# Fitting a nanobody to the helices of a carrier domain

How do you grip a surface that is both greasy and charged? On this carrier domain-containing protein from Saccharopolyspora, helices present leucine and valine beside aspartate, glutamate and arginine. A binder has to cover the hydrocarbon without stranding those charges away from water.

The target: MTEDLESVLLALWRETLSHDDLDADSNFFVHGGHSLLGLVMLERVQELTGADLPLADLFECPTPARLGERVRAATADDPAPAPDSPC

The starting nanobody: QVQLVESGGGLVQAGASLRLSCAASGSIGYFKIYTMGWYRQAPGKQRELVAAISSRDGSTNYADSVKGRFTISRDRAKNMVYLQMNSLKPEDTAVYYCNFSISTPSVSLQSWGQGTQVTVSS

Computed backbone of the complex, before any changes:
Amino acid sequence: MTEDLESVLLALWRETLSHDDLDADSNFFVHGGHSLLGLVMLERVQELTGADLPLADLFECPTPARLGERVRAATADDPAPAPDSPC
Amino acid sequence: QVQLVESGGGLVQAGASLRLSCAASGSIGYFKIYTMGWYRQAPGKQRELVAAISSRDGSTNYADSVKGRFTISRDRAKNMVYLQMNSLKPEDTAVYYCNFSISTPSVSLQSWGQGTQVTVSS
């Protein structure tokens, strides 16, 4: 289920950071990301998925795999709030 | 993965109608912007687009050979896509495949159904 979402997010990481040598565990801010790039990337996430995530979510979940869990929770048929601790 | 299951194919006489259905499930629920469509492949030919519909605004695109005869439609609540095929011709004989795609400069994601045979006899 989450593999499609994770690969889409990884593609957005690579595009946003202009960096092809990344994987699902690559931290956005370690690999050249900052708040402005984060907002640009999150806008693309909203366009593709409908998930309207605040920048704080990217700081808390800064990898494609971890942010993917927040996106999945926000787009599920029963979208309960994501648990505070998992990320 | 997005899972796609086609139904509605069969053998019909020229001039008849058929309605194909495609049920989508799986990871499609994570995405708002995607394209669904129908492709077909006759023996010895390349797979070609028949009709496509955008999830964003419902806009449609048709191959010239089917315009005015085929209609694509979508039931968003059920994740179903339909192809109404009227005035069928022997040239429409092919395996018809449902397709799901997201294609942007940075993102490429596709899924295909197993196909359903449509045979139109004269």

Numbering runs sequentially along each chain, without an antibody scheme. Every structure and binding effect here is a model's prediction, not an experimental finding.

The nanobody's CDR1 loop supplies positions 27 to 33, and CDR3 supplies 102 to 109. Each mutant is built on the best design so far, the working design, and compared with it. Substitutions are always in the binder.

## Val107 to Ile

Val107 rests against the target's Val8 and Leu12. The Ile mutant looks like a better binder in the prediction and becomes the working design. Ile107 touches only Val8 here, so the contacts don't explain the gain.

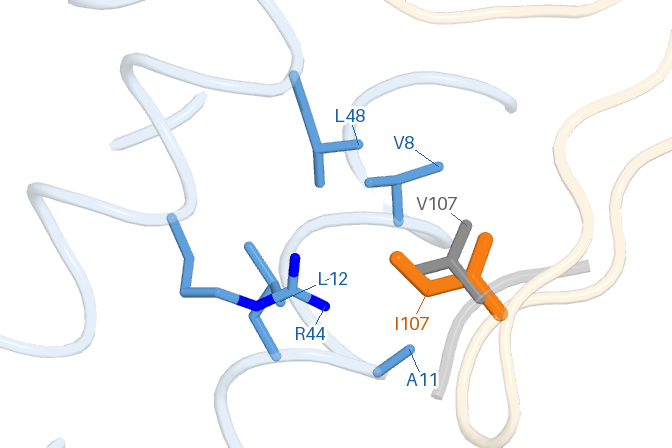
Val107 to Ile near Val8 and Leu12, with the old side chain gray, the new one orange and target residues blue. Dashes in these pictures mark polar contacts in a single prediction; only those that persist from model to model count as bonds in the text.

## Tyr30 to Glu

Tyr30 lies against the target's Leu5 and Arg72. With Glu, the binder is predicted to hold on more loosely. Glu30 keeps only Leu5, and the binder's Ser27 stops packing against target Asp4. A carboxylate is probably a poor replacement for a ring beside leucine.

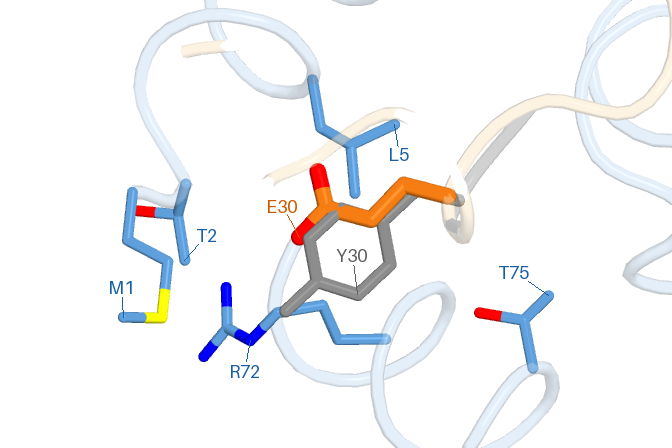
Tyr30 to Glu near the target's Leu5 and Arg72.

## Lys32 to Arg

Lys32 makes a backbone-to-backbone hydrogen bond with target Leu48 and touches Thr49 and Gly50. Computed binding for Arg is essentially unaltered, so Lys stays. Arg32 trades Gly50 for a hydrogen bond to Glu47's backbone but keeps the Leu48 bond, which may matter more.

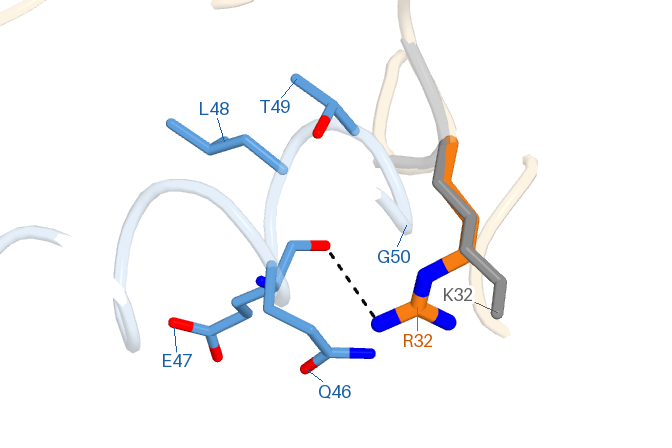
Lys32 to Arg beside target residues Glu47 to Gly50.

## Ser106 to Asn

Ser106 hydrogen-bonds to the target's Glu15. The Asn mutant is predicted to be a worse binder. Asn106 touches Glu15 without the bond, and the binder's Ile33 loses its packing against target Leu48. The larger side chain may fit poorly here.

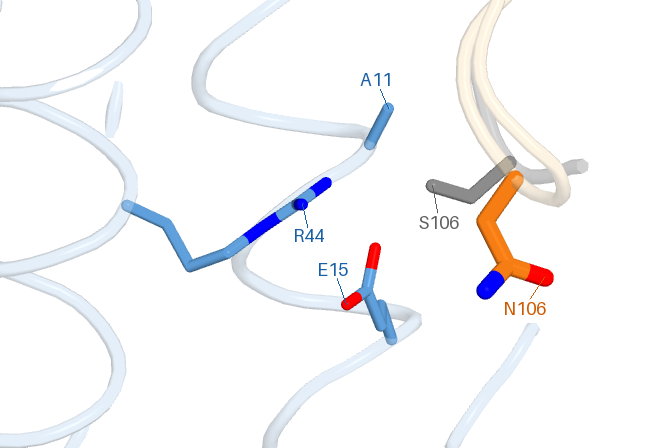
Ser106 to Asn near the target's Glu15.

## Ser27 to Arg, Ser106 to Trp, Leu109 to His

Ser27 hydrogen-bonds to target Asp4, Leu109 leans on that same aspartate, and Ser106 bonds to Glu15. After these substitutions, the modelled grip is far looser. No reliable pose emerges. Replacing both small serines with bulky residues may crowd the interface, though no one change can be blamed.

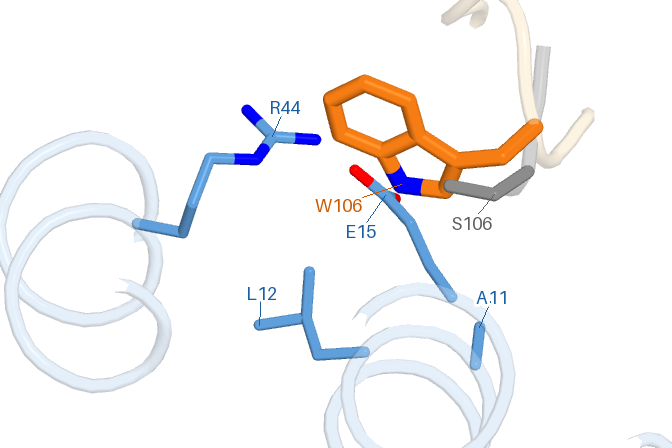
Ser106 to Trp, overlaid on the earlier pose, near the target's Ala11 and Glu15.

## Tyr30 to Ser, Thr104 to Arg, Ser106 to Asp

Tyr30 covers target Leu5 and Arg72, Thr104 grazes Arg44, and Ser106 bonds to Glu15. The computed result is much weaker binding, with no trustworthy placement. Like charges may be clashing, Arg104 with Arg44 and Asp106 with Glu15, just as the ring at 30 disappears.

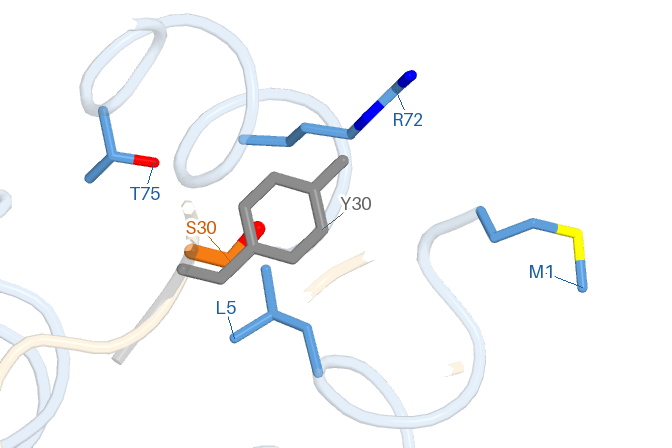
Tyr30 to Ser near the target's Leu5 and Arg72.

## Gly29 to Pro

Gly29 only brushes the target's Thr75. The Pro mutant looks like a far worse binder, and the model cannot dock it convincingly. Proline restricts the backbone and may distort CDR1, whose next few residues all meet the target.

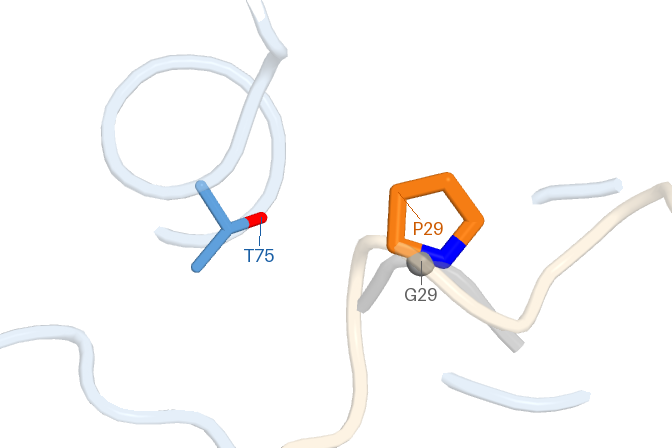
Gly29 to Pro near the target's Thr75.

## Lys32 to Trp

Lys32 runs past target Thr49 and Gly50, its backbone bonded to Leu48. With Trp, the predicted hold is much looser and the pose uncertain. Since flexible Arg is tolerated, the broad, rigid indole is the likely problem.

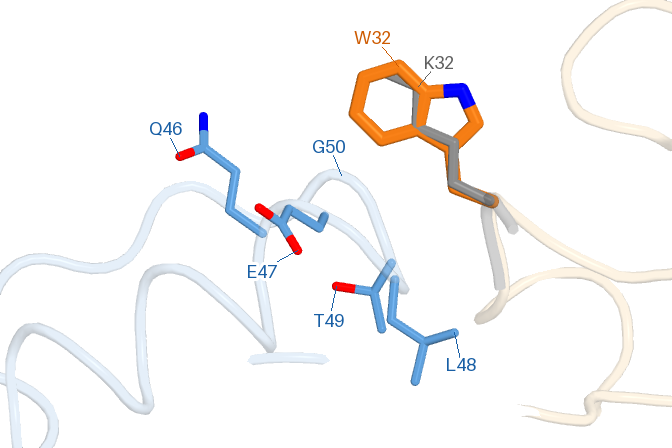
Lys32 to Trp beside the target's Leu48, Thr49 and Gly50.

## Gly29 to Arg

Gly29 makes only glancing contact with target Thr75. Computed binding tightens with Arg, and this mutant becomes the working design. Arg29 lightly touches Thr75 and Asp77. Positive charge may suit this acidic target, although such faint contacts leave the reason open.

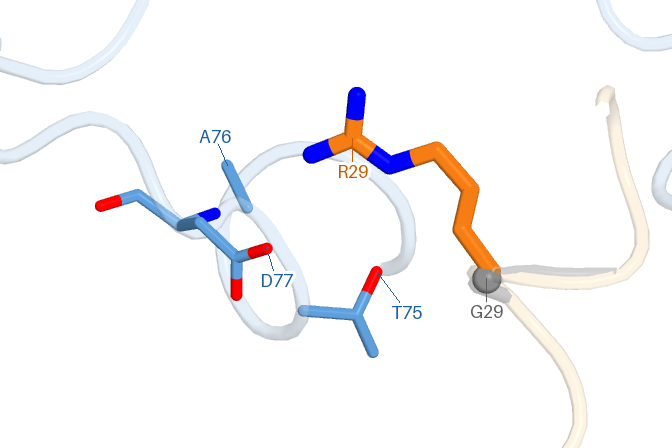
Gly29 to Arg near the target's Thr75 and Asp77.

## Arg29 to Glu, Phe31 to Asp, Ser106 to Arg

Arg29 skims target Thr75 and Asp77, Phe31 sits against Asp4, Leu5 and Val8, and Ser106 bonds to Glu15. This mutant is predicted to be a much worse binder and has no dependable pose. Swapping a ring for an acid beside Asp4 is one plausible cause among the three changes.

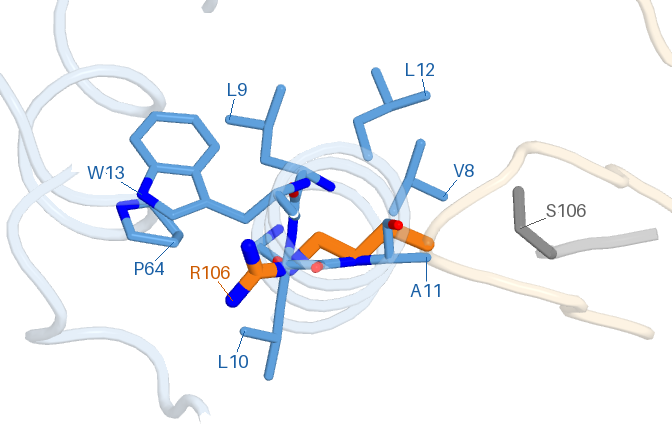
Ser106 to Arg, overlaid on the earlier pose, near the target's Val8, Ala11 and Leu12.

## Ile33 to Asn, Thr104 to Tyr, Leu109 to Tyr

Ile33 touches target Glu47 and Leu48, bonding to the latter's backbone. Thr104 grazes Arg44, and Leu109 meets Asp4. After the substitutions, the binder is expected to hold on far more loosely.

Yet new hydrogen bonds appear: Asn33 and Tyr104 to target Glu47, and Tyr109 to Asp4. Meanwhile, position 33 loses its packing and the binder's Ser27 loses its Asp4 bond. The added polar contacts apparently cannot repay what is displaced.

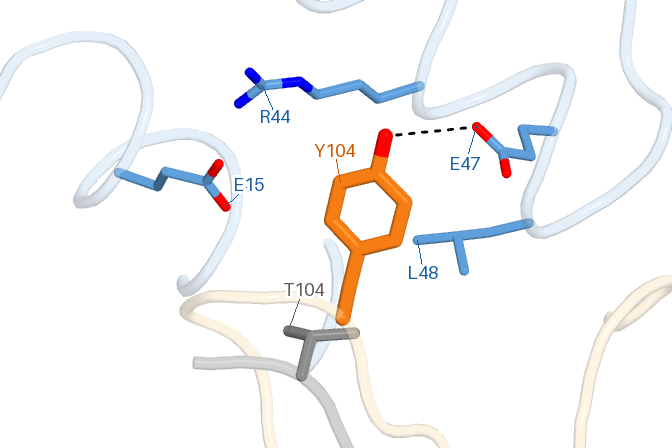
Thr104 to Tyr near the target's Arg44, Glu47 and Leu48.

## Tyr30 to Phe

Tyr30 now contacts the target's Thr2, Leu5 and Arg72. Computed binding for Phe is about the same, so Tyr stays. Phe30 keeps Leu5 and Arg72 and exchanges Thr2 for Met1, suggesting that the ring does the work and the hydroxyl is dispensable.

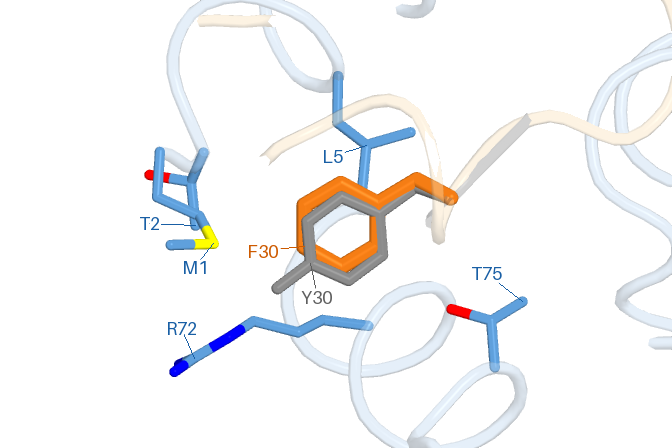
Tyr30 to Phe near the target's Met1, Leu5 and Arg72.

## Tyr30 to Arg, Thr104 to His, Ser106 to Thr

Tyr30 lies on target Thr2, Leu5 and Arg72, Thr104 skims Arg44, and Ser106 bonds to Glu15. The mutant looks far worse in the prediction, with no credible docking. Arg30 removes the ring and may repel Arg72, but its effect cannot be separated from the others.

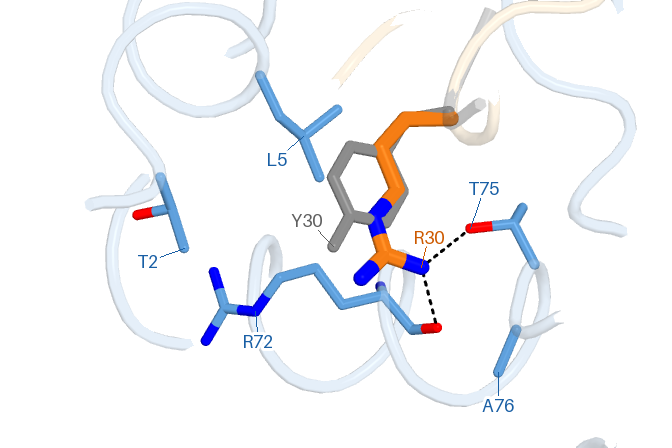
Tyr30 to Arg near the target's Leu5 and Arg72.

## Arg29 to Lys

Arg29 lightly touches target Thr75 and Asp77. With Lys, the binder is predicted to hold on about as tightly, and Arg is retained. Lys29 brushes only Thr75, so general positive charge may count for more than reaching Asp77.

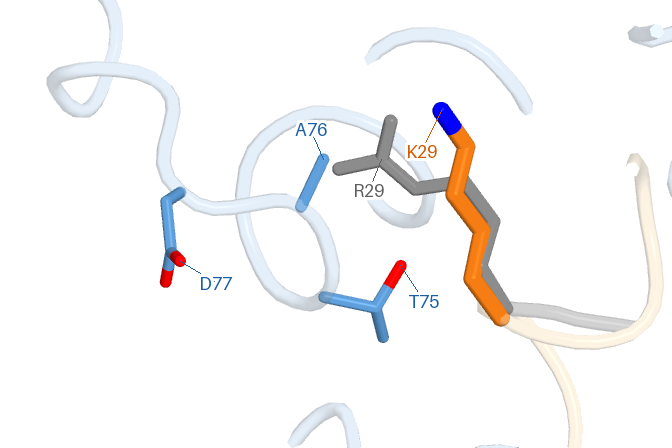
Arg29 to Lys near the target's Thr75 and Asp77.

## Arg29 to Gly, Phe31 to Tyr, Lys32 to Leu

Arg29 skims target Thr75 and Asp77, Phe31 covers Asp4, Leu5 and Val8, and Lys32 follows Leu48 to Gly50. Computed binding is far weaker.

Leu32 preserves the lysine's contacts. Tyr31 gives up its packing for hydrogen bonds to target Asp4 and the Leu5 backbone, while the binder's Val2 loses its bond to Asp4. A hydroxyl may be unwelcome here, although reverting to Gly29 also undoes an earlier gain.

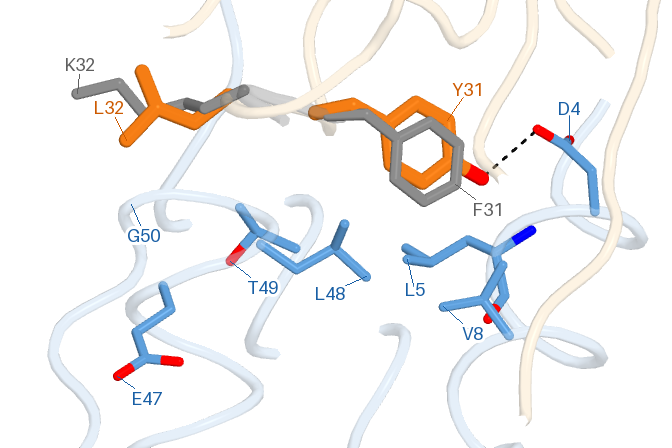
Phe31 to Tyr and Lys32 to Leu near the target's Asp4, Leu5, Val8 and Leu48.

## Ser27 to Lys, Phe31 to Tyr, Ile107 to Trp

Ser27 bonds to target Asp4, Phe31 lies on Asp4, Leu5 and Val8, and Ile107 now meets both Val8 and Leu12. The mutant is predicted to be a far worse binder, and its position is unresolved. All three side chains grow against the same helix, perhaps overfilling the space.

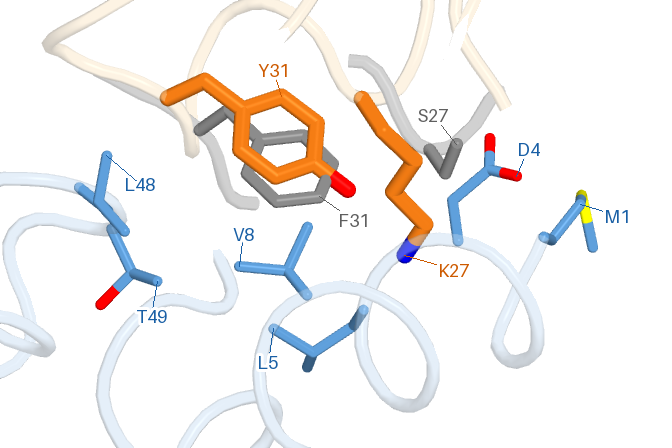
Phe31 to Tyr and Ser27 to Lys near the target's Asp4, Leu5 and Val8.

## Ser106 to Met

Ser106 offers its hydroxyl to target Glu15. With Met, the modelled hold is looser. Met106 lies against Arg14 and Glu15 with no hydrogen bond. As with Asn, a larger side chain seems unhelpful, and this one puts a greasy group among charges.

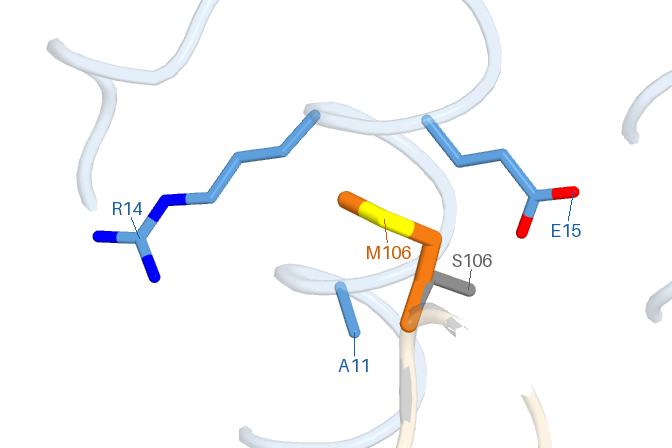
Ser106 to Met near the target's Arg14 and Glu15.

## Ser27 to Gly

Ser27 nestles against target Asp4 and hydrogen-bonds to it. Computed binding weakens with Gly. Gly27 merely brushes Thr2, and although the binder's Gln1 gains contact with Asp4, that probably cannot replace the serine's bond.

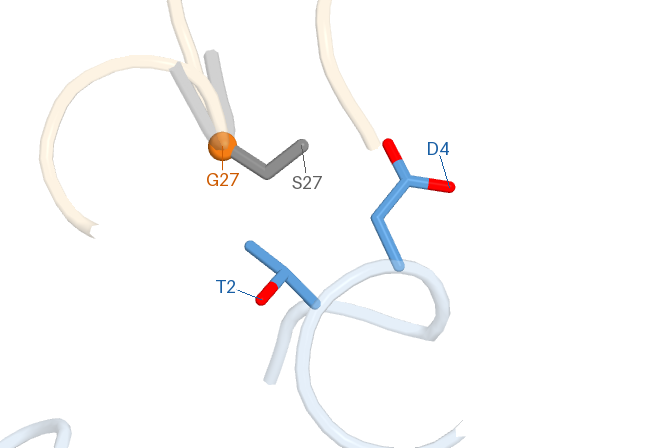
Ser27 to Gly near the target's Thr2 and Asp4.

## Tyr30 to Phe, Ser106 to Gly, Ile107 to Val

Tyr30 touches target Thr2, Leu5 and Arg72, Ser106 bonds to Glu15, and Ile107 meets Val8 and Leu12. This mutant looks like a better binder in the prediction and becomes the working design.

Phe30 covers Met1, Leu5 and Arg72, Val107 keeps Val8 and Leu12, and Gly106 only grazes Ala11 and Glu15. The binder's Thr104 and Pro105 backbone now hydrogen-bond to target Arg44. Glycine may let CDR3 settle toward that arginine, but it is never tested alone, so the credit belongs to the combination.

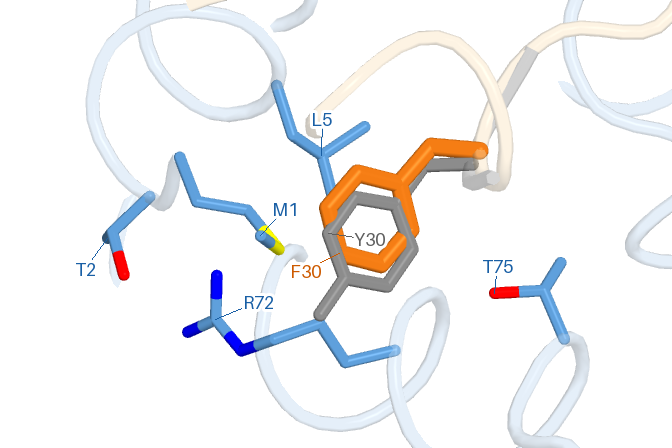
Tyr30 to Phe near the target's Met1, Leu5 and Arg72.

## What this target wants

That last mutant is the best overall, with a confidently modelled interface and far stronger predicted binding than the start. It carries Arg29, Phe30 and Gly106, with position 107 back at its original Val.

The final sequence: QVQLVESGGGLVQAGASLRLSCAASGSIRFFKIYTMGWYRQAPGKQRELVAAISSRDGSTNYADSVKGRFTISRDRAKNMVYLQMNSLKPEDTAVYYCNFSISTPGVSLQSWGQGTQVTVSS

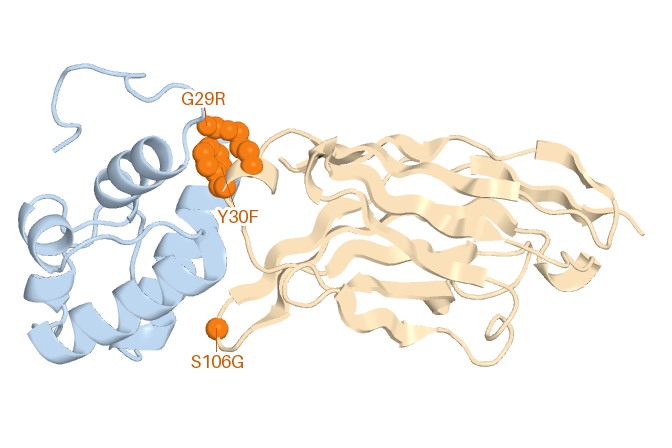
The final complex, with the target pale blue, the binder pale orange and side chains that differ from the start as orange spheres.

The predictions favor a nonpolar center: Phe or Tyr at binder position 30 against target Leu5 and Arg72, Phe31 over Leu5 and Val8, and Val or Ile at 107 against Val8 and Leu12.

Around it, they favor precise polar contacts. Target Asp4 takes hydrogen bonds from Ser27 and the backbone of Gln1 and Val2, with Leu109 alongside. The backbone at binder positions 32 and 33 pairs with target Leu48, while Thr104 and Pro105 engage Arg44. Arg or Lys suits both 29 and 32, and 106 does best small, as Ser or, in the final combination, Gly.

The models argue against Pro at 29, Glu at 30, Trp at 32, Gly at 27, and Asn or Met at 106. They also caution against giving up existing packing for extra hydrogen bonds.